Side-chain swaps in a nanobody against a bacterial mRNA interferase

The target was a bacterial mRNA interferase: MKTFQCAQIWLVNFDPSFGHEYQKIRPALIIQHEDYIASGNLLTVIPISSQIVNPSELDILITANSRNRLMKNSLLKTKQISSFDKKRFIKLIGRADSEIMAKMNSHLQRFICGK

The starting nanobody, numbered sequentially along its chain, was: QVQLQESGGGLVQPGGSLRLSCAASGFTSTDTIDSWVRQAPGEGREWVSTIIGSDGFTYYADSVKGRFTIARDNVKNTLYLLMDSLKSDDTAVYYCARTDLADYDIQYWGQGTQVTVSS

Folding the sequences together gives this model.
């Protein structure tokens, strides 16, 4: 049985996808608050990309380390937020640190339309 | 250059078995994510199974669990899909796909092999 927590980085199957949506199996960061994880079949994630050249304004550089276990420095693609069925989640690979989570929250506030 | 080539497809009766192979050439790393993906006529691609090269972790779609086995021979650089208890719903073109863990944005694909399960 898979146990999910906020700030975990999982290998996630993004297929099927369409158009310019992220595709394939790739790392993704769980951004869903702990209180909402057990109550449903969906998890909110942000994909991680190994292409770090020409980042967009809201992308966040994640330096590879032993805790996140990414194979190279990567970008958190903050604008590509998605809600996925838990069955898409293949294997836990690591966790983002609190600095990355704080930056992610700040960038999302800028991206998400209020009123 | 890098290449993936599938083989082993064919026509089989329901309940039968097949072994698909995917020969990888031009790759120098074993730190890869290797997958089988299938596409039935008129449908989108459906992920089937994945094996992670660094630790051999395997994962399967619910539709094939218990019937299909993914395996990898690192000496031959060959990915396998052992398919048992085949059903008509398994009819599709089967592709192998490989992603280098050091560059998640690049995925290599084979050309596909046809599997037909005919009642």
């Amino acid at each position: 049985m898979k146990t999910f927590q906020c700030a975990q980085i999982w290998l996630v199957n993004f297929d099927p996808s369409f158009g310019h949506e992220y595709q394939k199996i790739r790392p993704a960061l769980i951004i869903q608050h702990e209180d909402y994880i057990a109550s449903g079949n969906l998890l909110t994630v942000i994909p991680i990309s190994s292409q770090i050249v020409n980042p967009s304004e809201l992308d966040i550089l994640i330096t590879a380390n032993s805790r996140n276990r990414l194979m190279k420095n990567s970008l958190l693609k903050t604008k590509q937020i998605s809600s996925f069925d838990k069955k898409r989640f293949i294997k836990l690979i690591g966790r983002a640190d609190s600095e990355i989570m704080a930056k992610m929250n700040s960038h999302l506030q800028r991206f998400i339309c209020g009123k | 250059q890098v290449q993936l080539q599938e083989s082993g497809g064919g026509l089989v009766q329901p309940g039968g078995s097949l072994r698909l192979s995917c020969a990888a050439s031009g790759f120098t790393s074993t730190d890869t994510i290797d997958s089988w993906v299938r596409q039935a006529p008129g449908e989108g691609r459906e992920w089937v199974s994945t094996i992670i090269g660094s630790d051999g972790f395997t994962y399967y779609a619910d539709s094939v669990k218990g019937r299909f086995t993914i395996a990898r021979d690192n000496v031959k650089n060959t990915l396998y899909l052992l398919m048992d208890s085949l059903k008509s719903d398994d009819t599709a073109v089967y592709y192998c796909a490989r992603t280098d863990l050091a560059d998640y944005d690049i995925q290599y694909w084979g050309q596909g092999t046809q599997v037909t399960v005919s009642s």

All structures and binding outcomes here came from computation, and none was measured in an experiment.

The first variant made two swaps in the nanobody's CDR3 loop, T99Q and Y104W, and was predicted to be strongly advantageous. Thr99 had lacked a stable partner, whereas the longer Gln99 reached target Lys24 and hydrogen-bonded to the backbone of target Ile25. Tyr104 had rested on target Pro27 and Ser50. The larger Trp104 kept those contacts, spread onto target Arg26, Ile48, Ser49, Lys72 and Ser74, and hydrogen-bonded to the Ile48 backbone. Either swap could have supplied the gain, and both went into the new parent, the design on which further swaps were made.

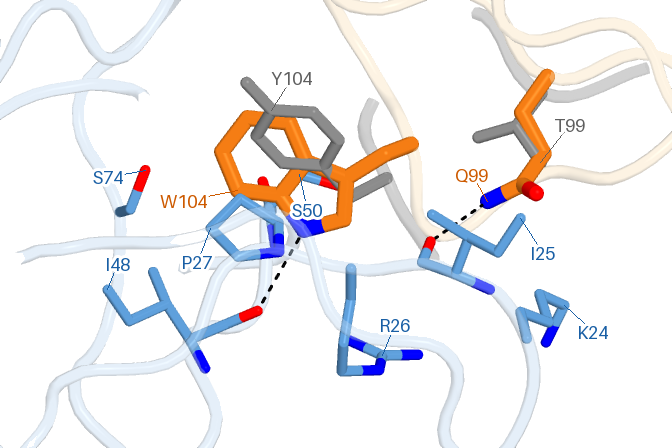
Y104W and T99Q near target Lys24, Ile25, Pro27 and Ile48, with old side chains in gray, new ones in orange and target residues in blue. Throughout, dashed lines are the polar contacts of just the one model drawn; the description keeps to bonds found in a majority of the models.

Pairing I33V in CDR1 with Q99D was predicted to be severely damaging. In the parent, Ile33 lay against target Leu11 and Ile25, and Gln99 bonded to the Ile25 backbone. Shortening both side chains may have loosened that hold, but the variant could not be placed reliably on the target.

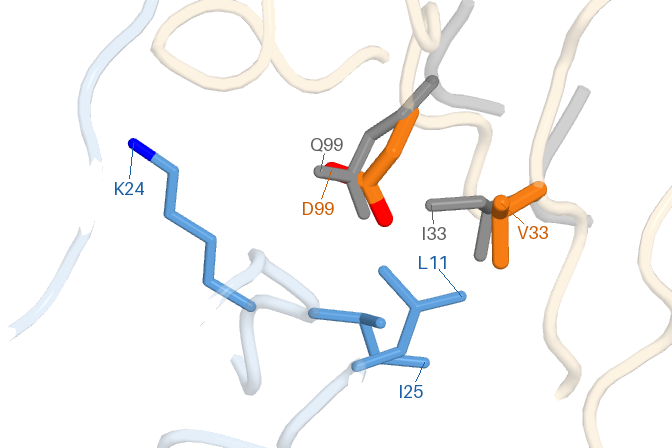
I33V and Q99D beside target Leu11, Lys24 and Ile25.

F57H in CDR2, with W104Y and Q107E in CDR3, was predicted to do heavy damage. His57 lost the phenylalanine's contacts with target Ile90 and Lys91, and Tyr104 covered only target Pro27 and Ser50. Glu107 stayed against target Lys24, so lost aromatic packing seemed the likelier cause.

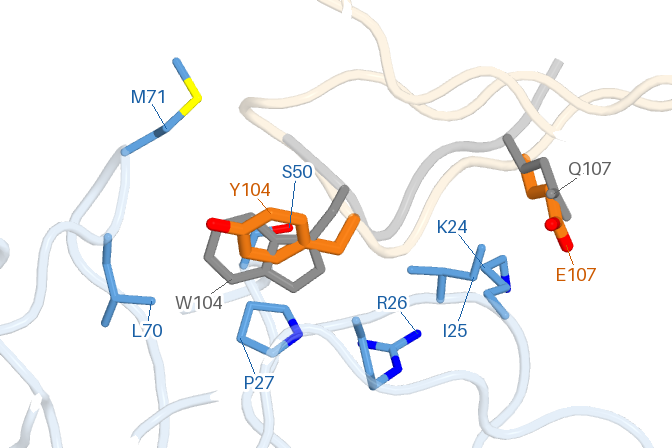
W104Y and Q107E with target Lys24, Arg26, Pro27 and Ser50.

The neighboring swaps D103Q and W104Q were also computed to be very damaging. They removed the charge that paired binder Asp103 with target Lys72, along with the tryptophan's broad ring. No dependable model of the complex emerged to show what the glutamines did instead.

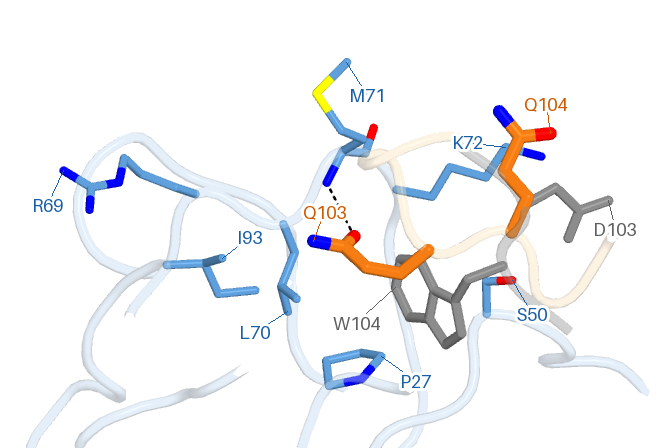
W104Q and D103Q near target Pro27, Ser50 and Lys72.

For W104F with Q107I, the prediction was damaging, though less so. Phe104 kept much of the tryptophan's footprint but lost target Lys72, Ser74 and the hydrogen bond to Ile48, for which its ring has no donor. Ile107 left target Lys24 for Tyr22, where binder Val37, Trp47 and Trp109 also settled, apparently without making up the loss.

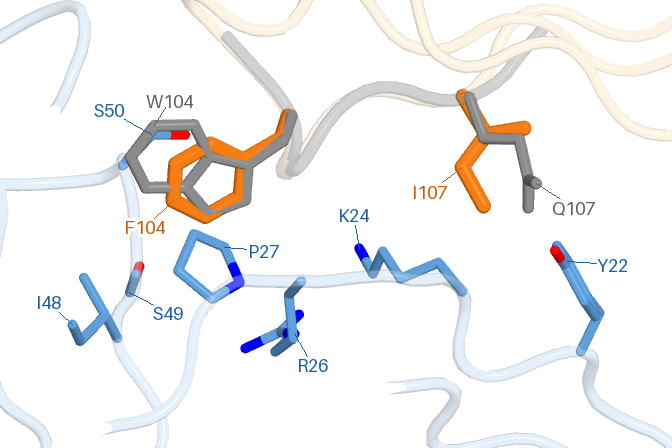
W104F and Q107I with target Tyr22, Lys24, Pro27 and Ile48.

A variant carrying T50W in CDR2 and W104Y was predicted to be strongly damaging. Thr50 had met only target Ile25, and Trp50 added target Asn13 and Ile90. However, binder Tyr59 lost its own contact with Ile90, and Tyr104 retreated to target Pro27 and Ser50. Extra bulk in one loop did not seem to repay thinner coverage in the other.

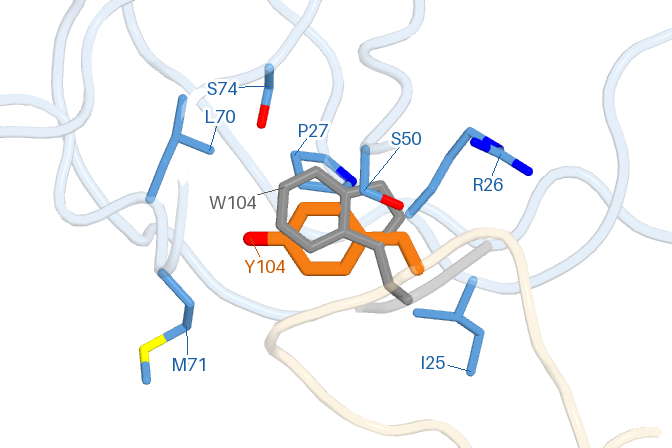
W104Y among target Arg26, Pro27, Ser50 and Ser74.

Three CDR2 swaps, S54D, D55Y and F57M, were together predicted to be highly damaging. In the parent, Ser54 grazed target Lys91, Asp55 formed a salt bridge with it, and Phe57 leaned on it and on Ile90. Moving the acid and removing the phenyl ring may have undone this arrangement, although the variant's placement was too uncertain to tell.

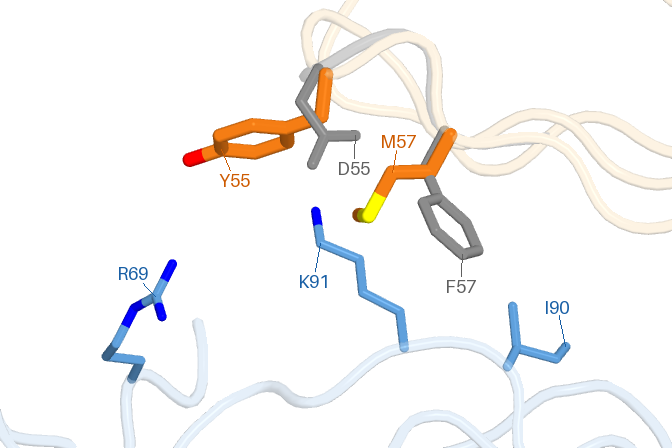
D55Y and F57M, overlaid on the parent's pose, near target Arg69, Ile90 and Lys91.

Combining I52V in CDR2 with W104F was predicted to be advantageous. Val52, like the isoleucine, only brushed target Leu11 and Lys91. Phe104 again gave up the bond to target Ile48, and binder Asp103 lost its salt bridge, while binder Asp31 gained contact with target Met71. These contacts did not readily explain the improvement. The variant became the parent.

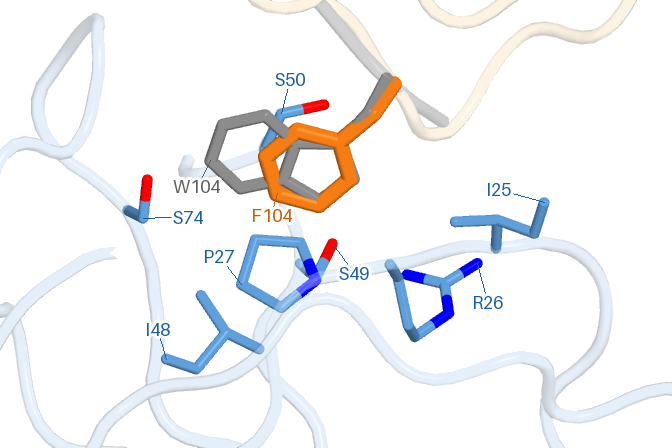
W104F surrounded by target Arg26, Pro27, Ile48 and Ser50.

Next came D31N in CDR1, T50I and F104W, a set predicted to be advantageous. Trp104 recovered target Lys72, Ser74 and the Ile48 hydrogen bond, and binder Asp103 paired with Lys72 again. Ile50 spanned target Ile25 and Ile90, a plausible hydrophobic match where threonine had reached only Ile25. Asn31 largely let go of target Met71. No single swap could be credited, and all three joined Val52 and Gln99 in the parent.

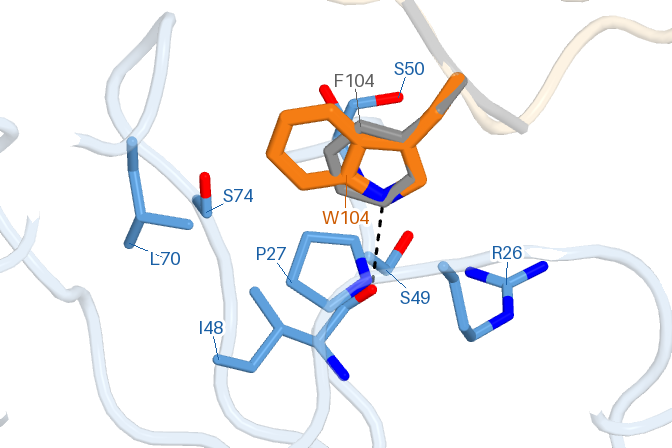
F104W with target Pro27, Ile48, Ser50 and Ser74.

Y59W in CDR2 and D103S were predicted to be severely damaging together. Trp59 still met target Ile90 but, lacking tyrosine's hydroxyl, lost the hydrogen bond to the backbone of target Lys87. The short, neutral Ser103 gave up hydrogen bonds to target Ser50 and Gln51 and the salt bridge to Lys72. Polar links thus disappeared from two loops at once.

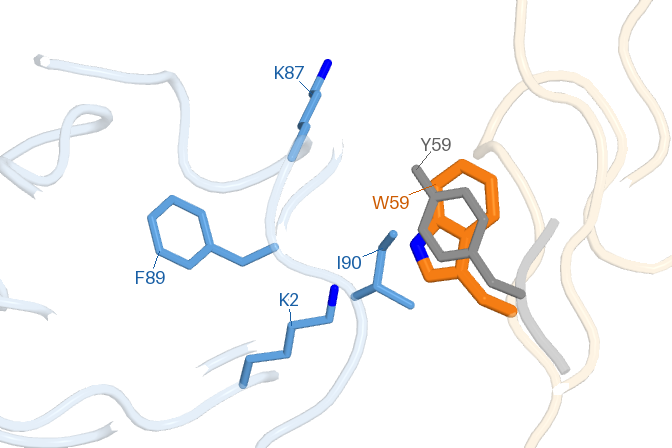
Y59W beside target Lys2, Lys87, Phe89 and Ile90.

With I33L and W104V, the predicted damage was large. Leu33 held target Ile25 but lost Leu11, and the small Val104 reached only target Arg26 and Pro27. Binder Asp105 also lost some of its hold on target Ser49 and Ser50, suggesting that the big ring had helped position its neighbor.

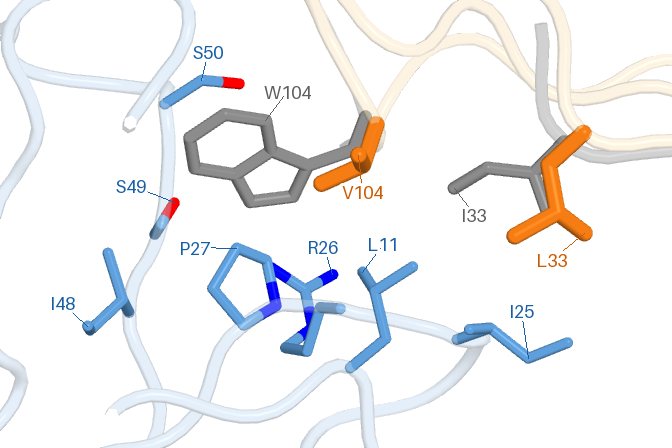
W104V and I33L near target Leu11, Ile25, Arg26 and Pro27.

The variant with W104F and Q107E was computed to be strongly damaging. Glu107 gained a salt bridge with target Lys24, but Phe104 shed the Ile48 hydrogen bond, binder Asp103 lost its bridge to target Lys72, and binder Val52 slipped off target Leu11. A new charge pair was evidently no guarantee of improvement.

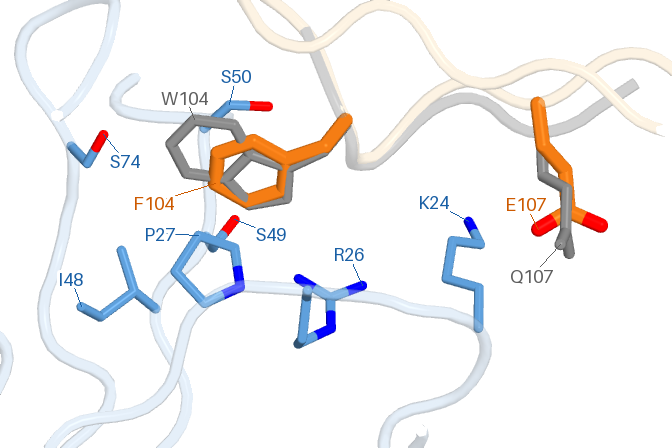
W104F and Q107E with target Lys24, Pro27, Ile48 and Ser74.

Two CDR3 swaps, Q99Y and D105S, were predicted to be very damaging. The parent's Asp105 formed a salt bridge with target Arg26 and hydrogen bonds with target Lys24, Ser49, Ser50 and Gln51. Serine probably could not sustain that network, and tyrosine may have fitted poorly where Gln99 met target Ile25. The modelling gave no trustworthy complex in which to check either idea.

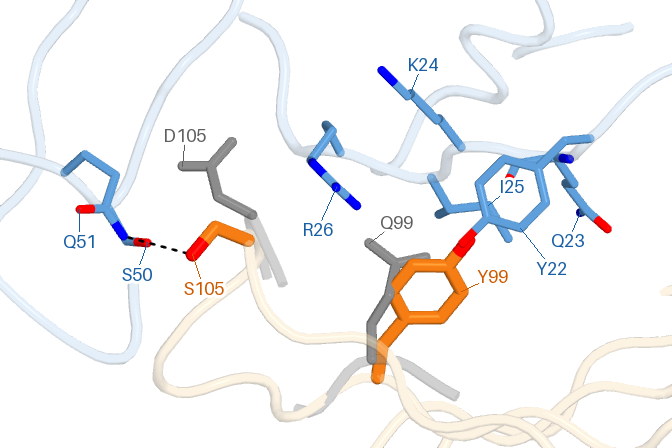
D105S and Q99Y near target Ile25, Arg26, Ser50 and Gln51.

Changing CDR3 by Q99W, L101R and W104L was likewise predicted to be highly damaging. Trp99 lost the bond to target Ile25, Arg101 only skimmed target Arg69 and Met71, and Leu104 kept just target Pro27. A new salt bridge from binder Arg45 to target Asp15 did not appear to compensate.

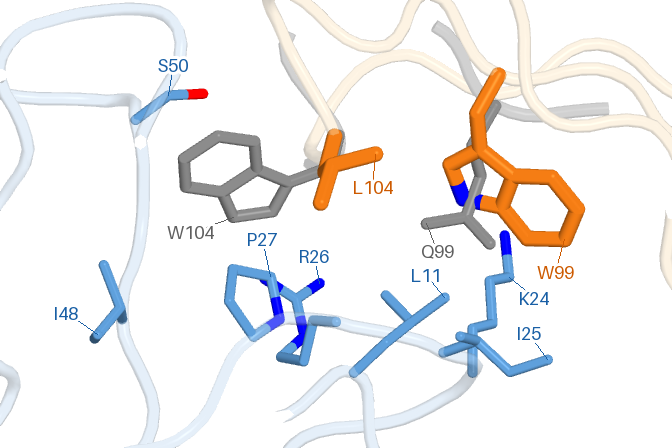
W104L and Q99W with target Ile25, Pro27, Ile48 and Ser50.

W104F alongside Q107K came out as strongly damaging in the prediction. Lys107 stayed on target Lys24 and paired with target Asp15, but binder Trp47 lost its contacts with target Asn13 and Asp15, and Phe104 covered less than tryptophan had. Since phenylalanine had also appeared in an improved variant, its effect probably depended on the accompanying residues.

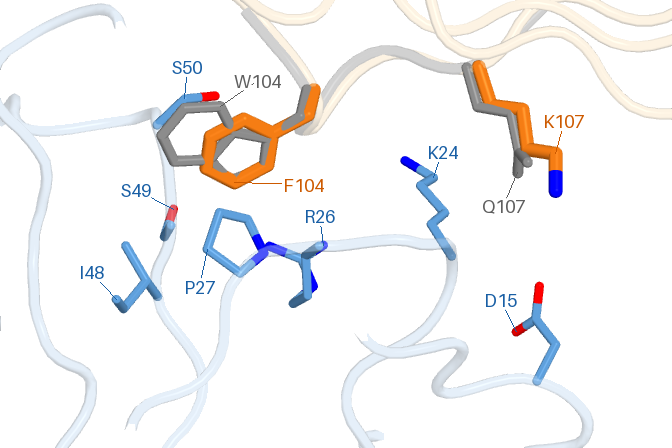
W104F and Q107K beside target Asp15, Lys24, Pro27 and Ile48.

L101I plus D105S was predicted to be severely damaging. Ile101 sat more closely on target Met71 than leucine had, but Ser105 kept only a hydrogen bond to target Gln51 in place of the aspartate's network. The nanobody also shifted on the target, consistent with Asp105 acting as an anchor.

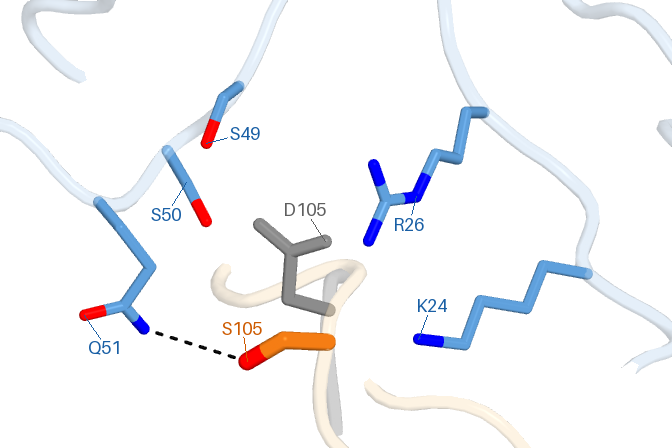
D105S among target Arg26, Ser49, Ser50 and Gln51.

Introducing threonines through I33T and V52T was predicted to do substantial damage. Ile33 had pressed against target Leu11 and Ile25, and Val52 in this parent against Leu11, but both replacements made only glancing contact. Their hydroxyls probably suited this hydrophobic patch poorly. Binder Trp104 also lost its hold on target Ile48.

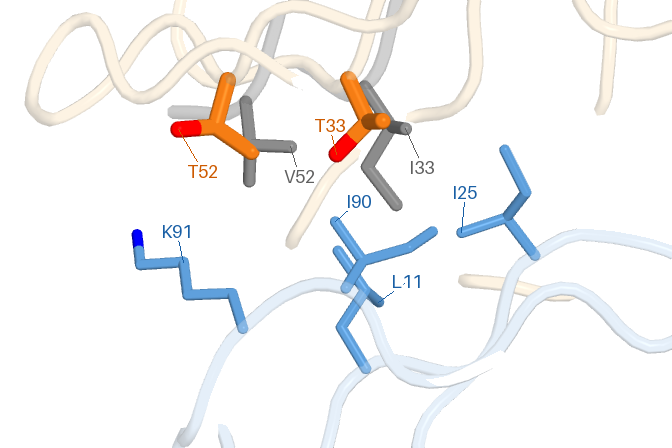
V52T and I33T near target Leu11, Ile25, Ile90 and Lys91.

Q99M with W104Y was predicted to be strongly damaging. Methionine has no amide, and the bond to the backbone of target Ile25 disappeared. Tyr104 found hydrogen bonds to target Ser50 and Ser74, but lost the one to Ile48 along with contact with target Arg26 and Lys72. The parent remained unchanged.

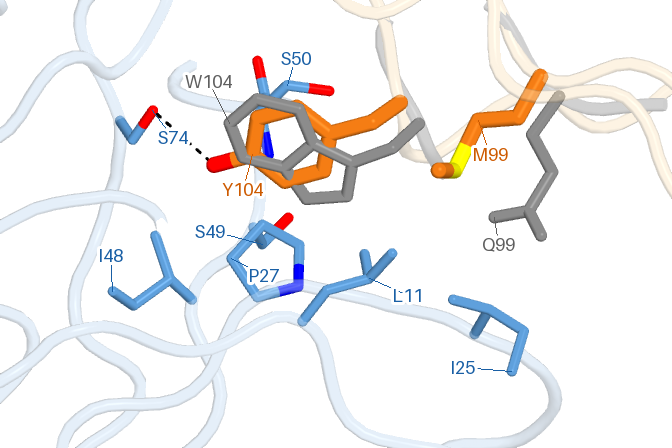
W104Y and Q99M with target Ile25, Ile48, Ser50 and Ser74.

The best design overall carried D31N, T50I, I52V, T99Q and Y104W. Its interface was modelled with confidence, and the combination was predicted to be strongly advantageous over the start.

Its sequence was: QVQLQESGGGLVQPGGSLRLSCAASGFTSTNTIDSWVRQAPGEGREWVSIIVGSDGFTYYADSVKGRFTIARDNVKNTLYLLMDSLKSDDTAVYYCARQDLADWDIQYWGQGTQVTVSS

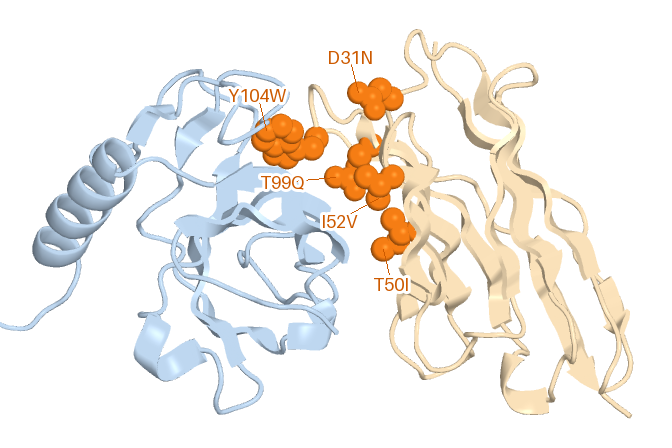
The whole final complex, with the target in pale blue, the nanobody in pale orange and side chains that differ from the start as orange spheres.

Against this target, the predictions favored a CDR3 with a large aromatic ring between two acids. Binder Trp104 covered the surface around target Pro27 and Ile48 to Ser50, while binder Asp103 and Asp105 paired with target Lys72 and Arg26, respectively. Phenylalanine at 104 served in only one combination. Glutamine was preferred at binder position 99, where its amide reached the backbone of target Ile25, and at 107, beside target Lys24.

Elsewhere, the predictions favored aliphatic side chains at binder positions 33, 50 and 52, facing target Leu11, Ile25 and Ile90. Binder Phe57 and Tyr59 added aromatic cover over Ile90, framework Trp47 rested on target Asn13 and Asp15, and binder Asp55 and Asp62 met target Lys91 and Lys87. Variants were disfavored when they put tyrosine or a nonaromatic residue at 104, removed the acids at 55, 103 or 105, replaced either glutamine, or made 33 and 52 polar. Because every variant combined swaps, these preferences at single positions remained inferences.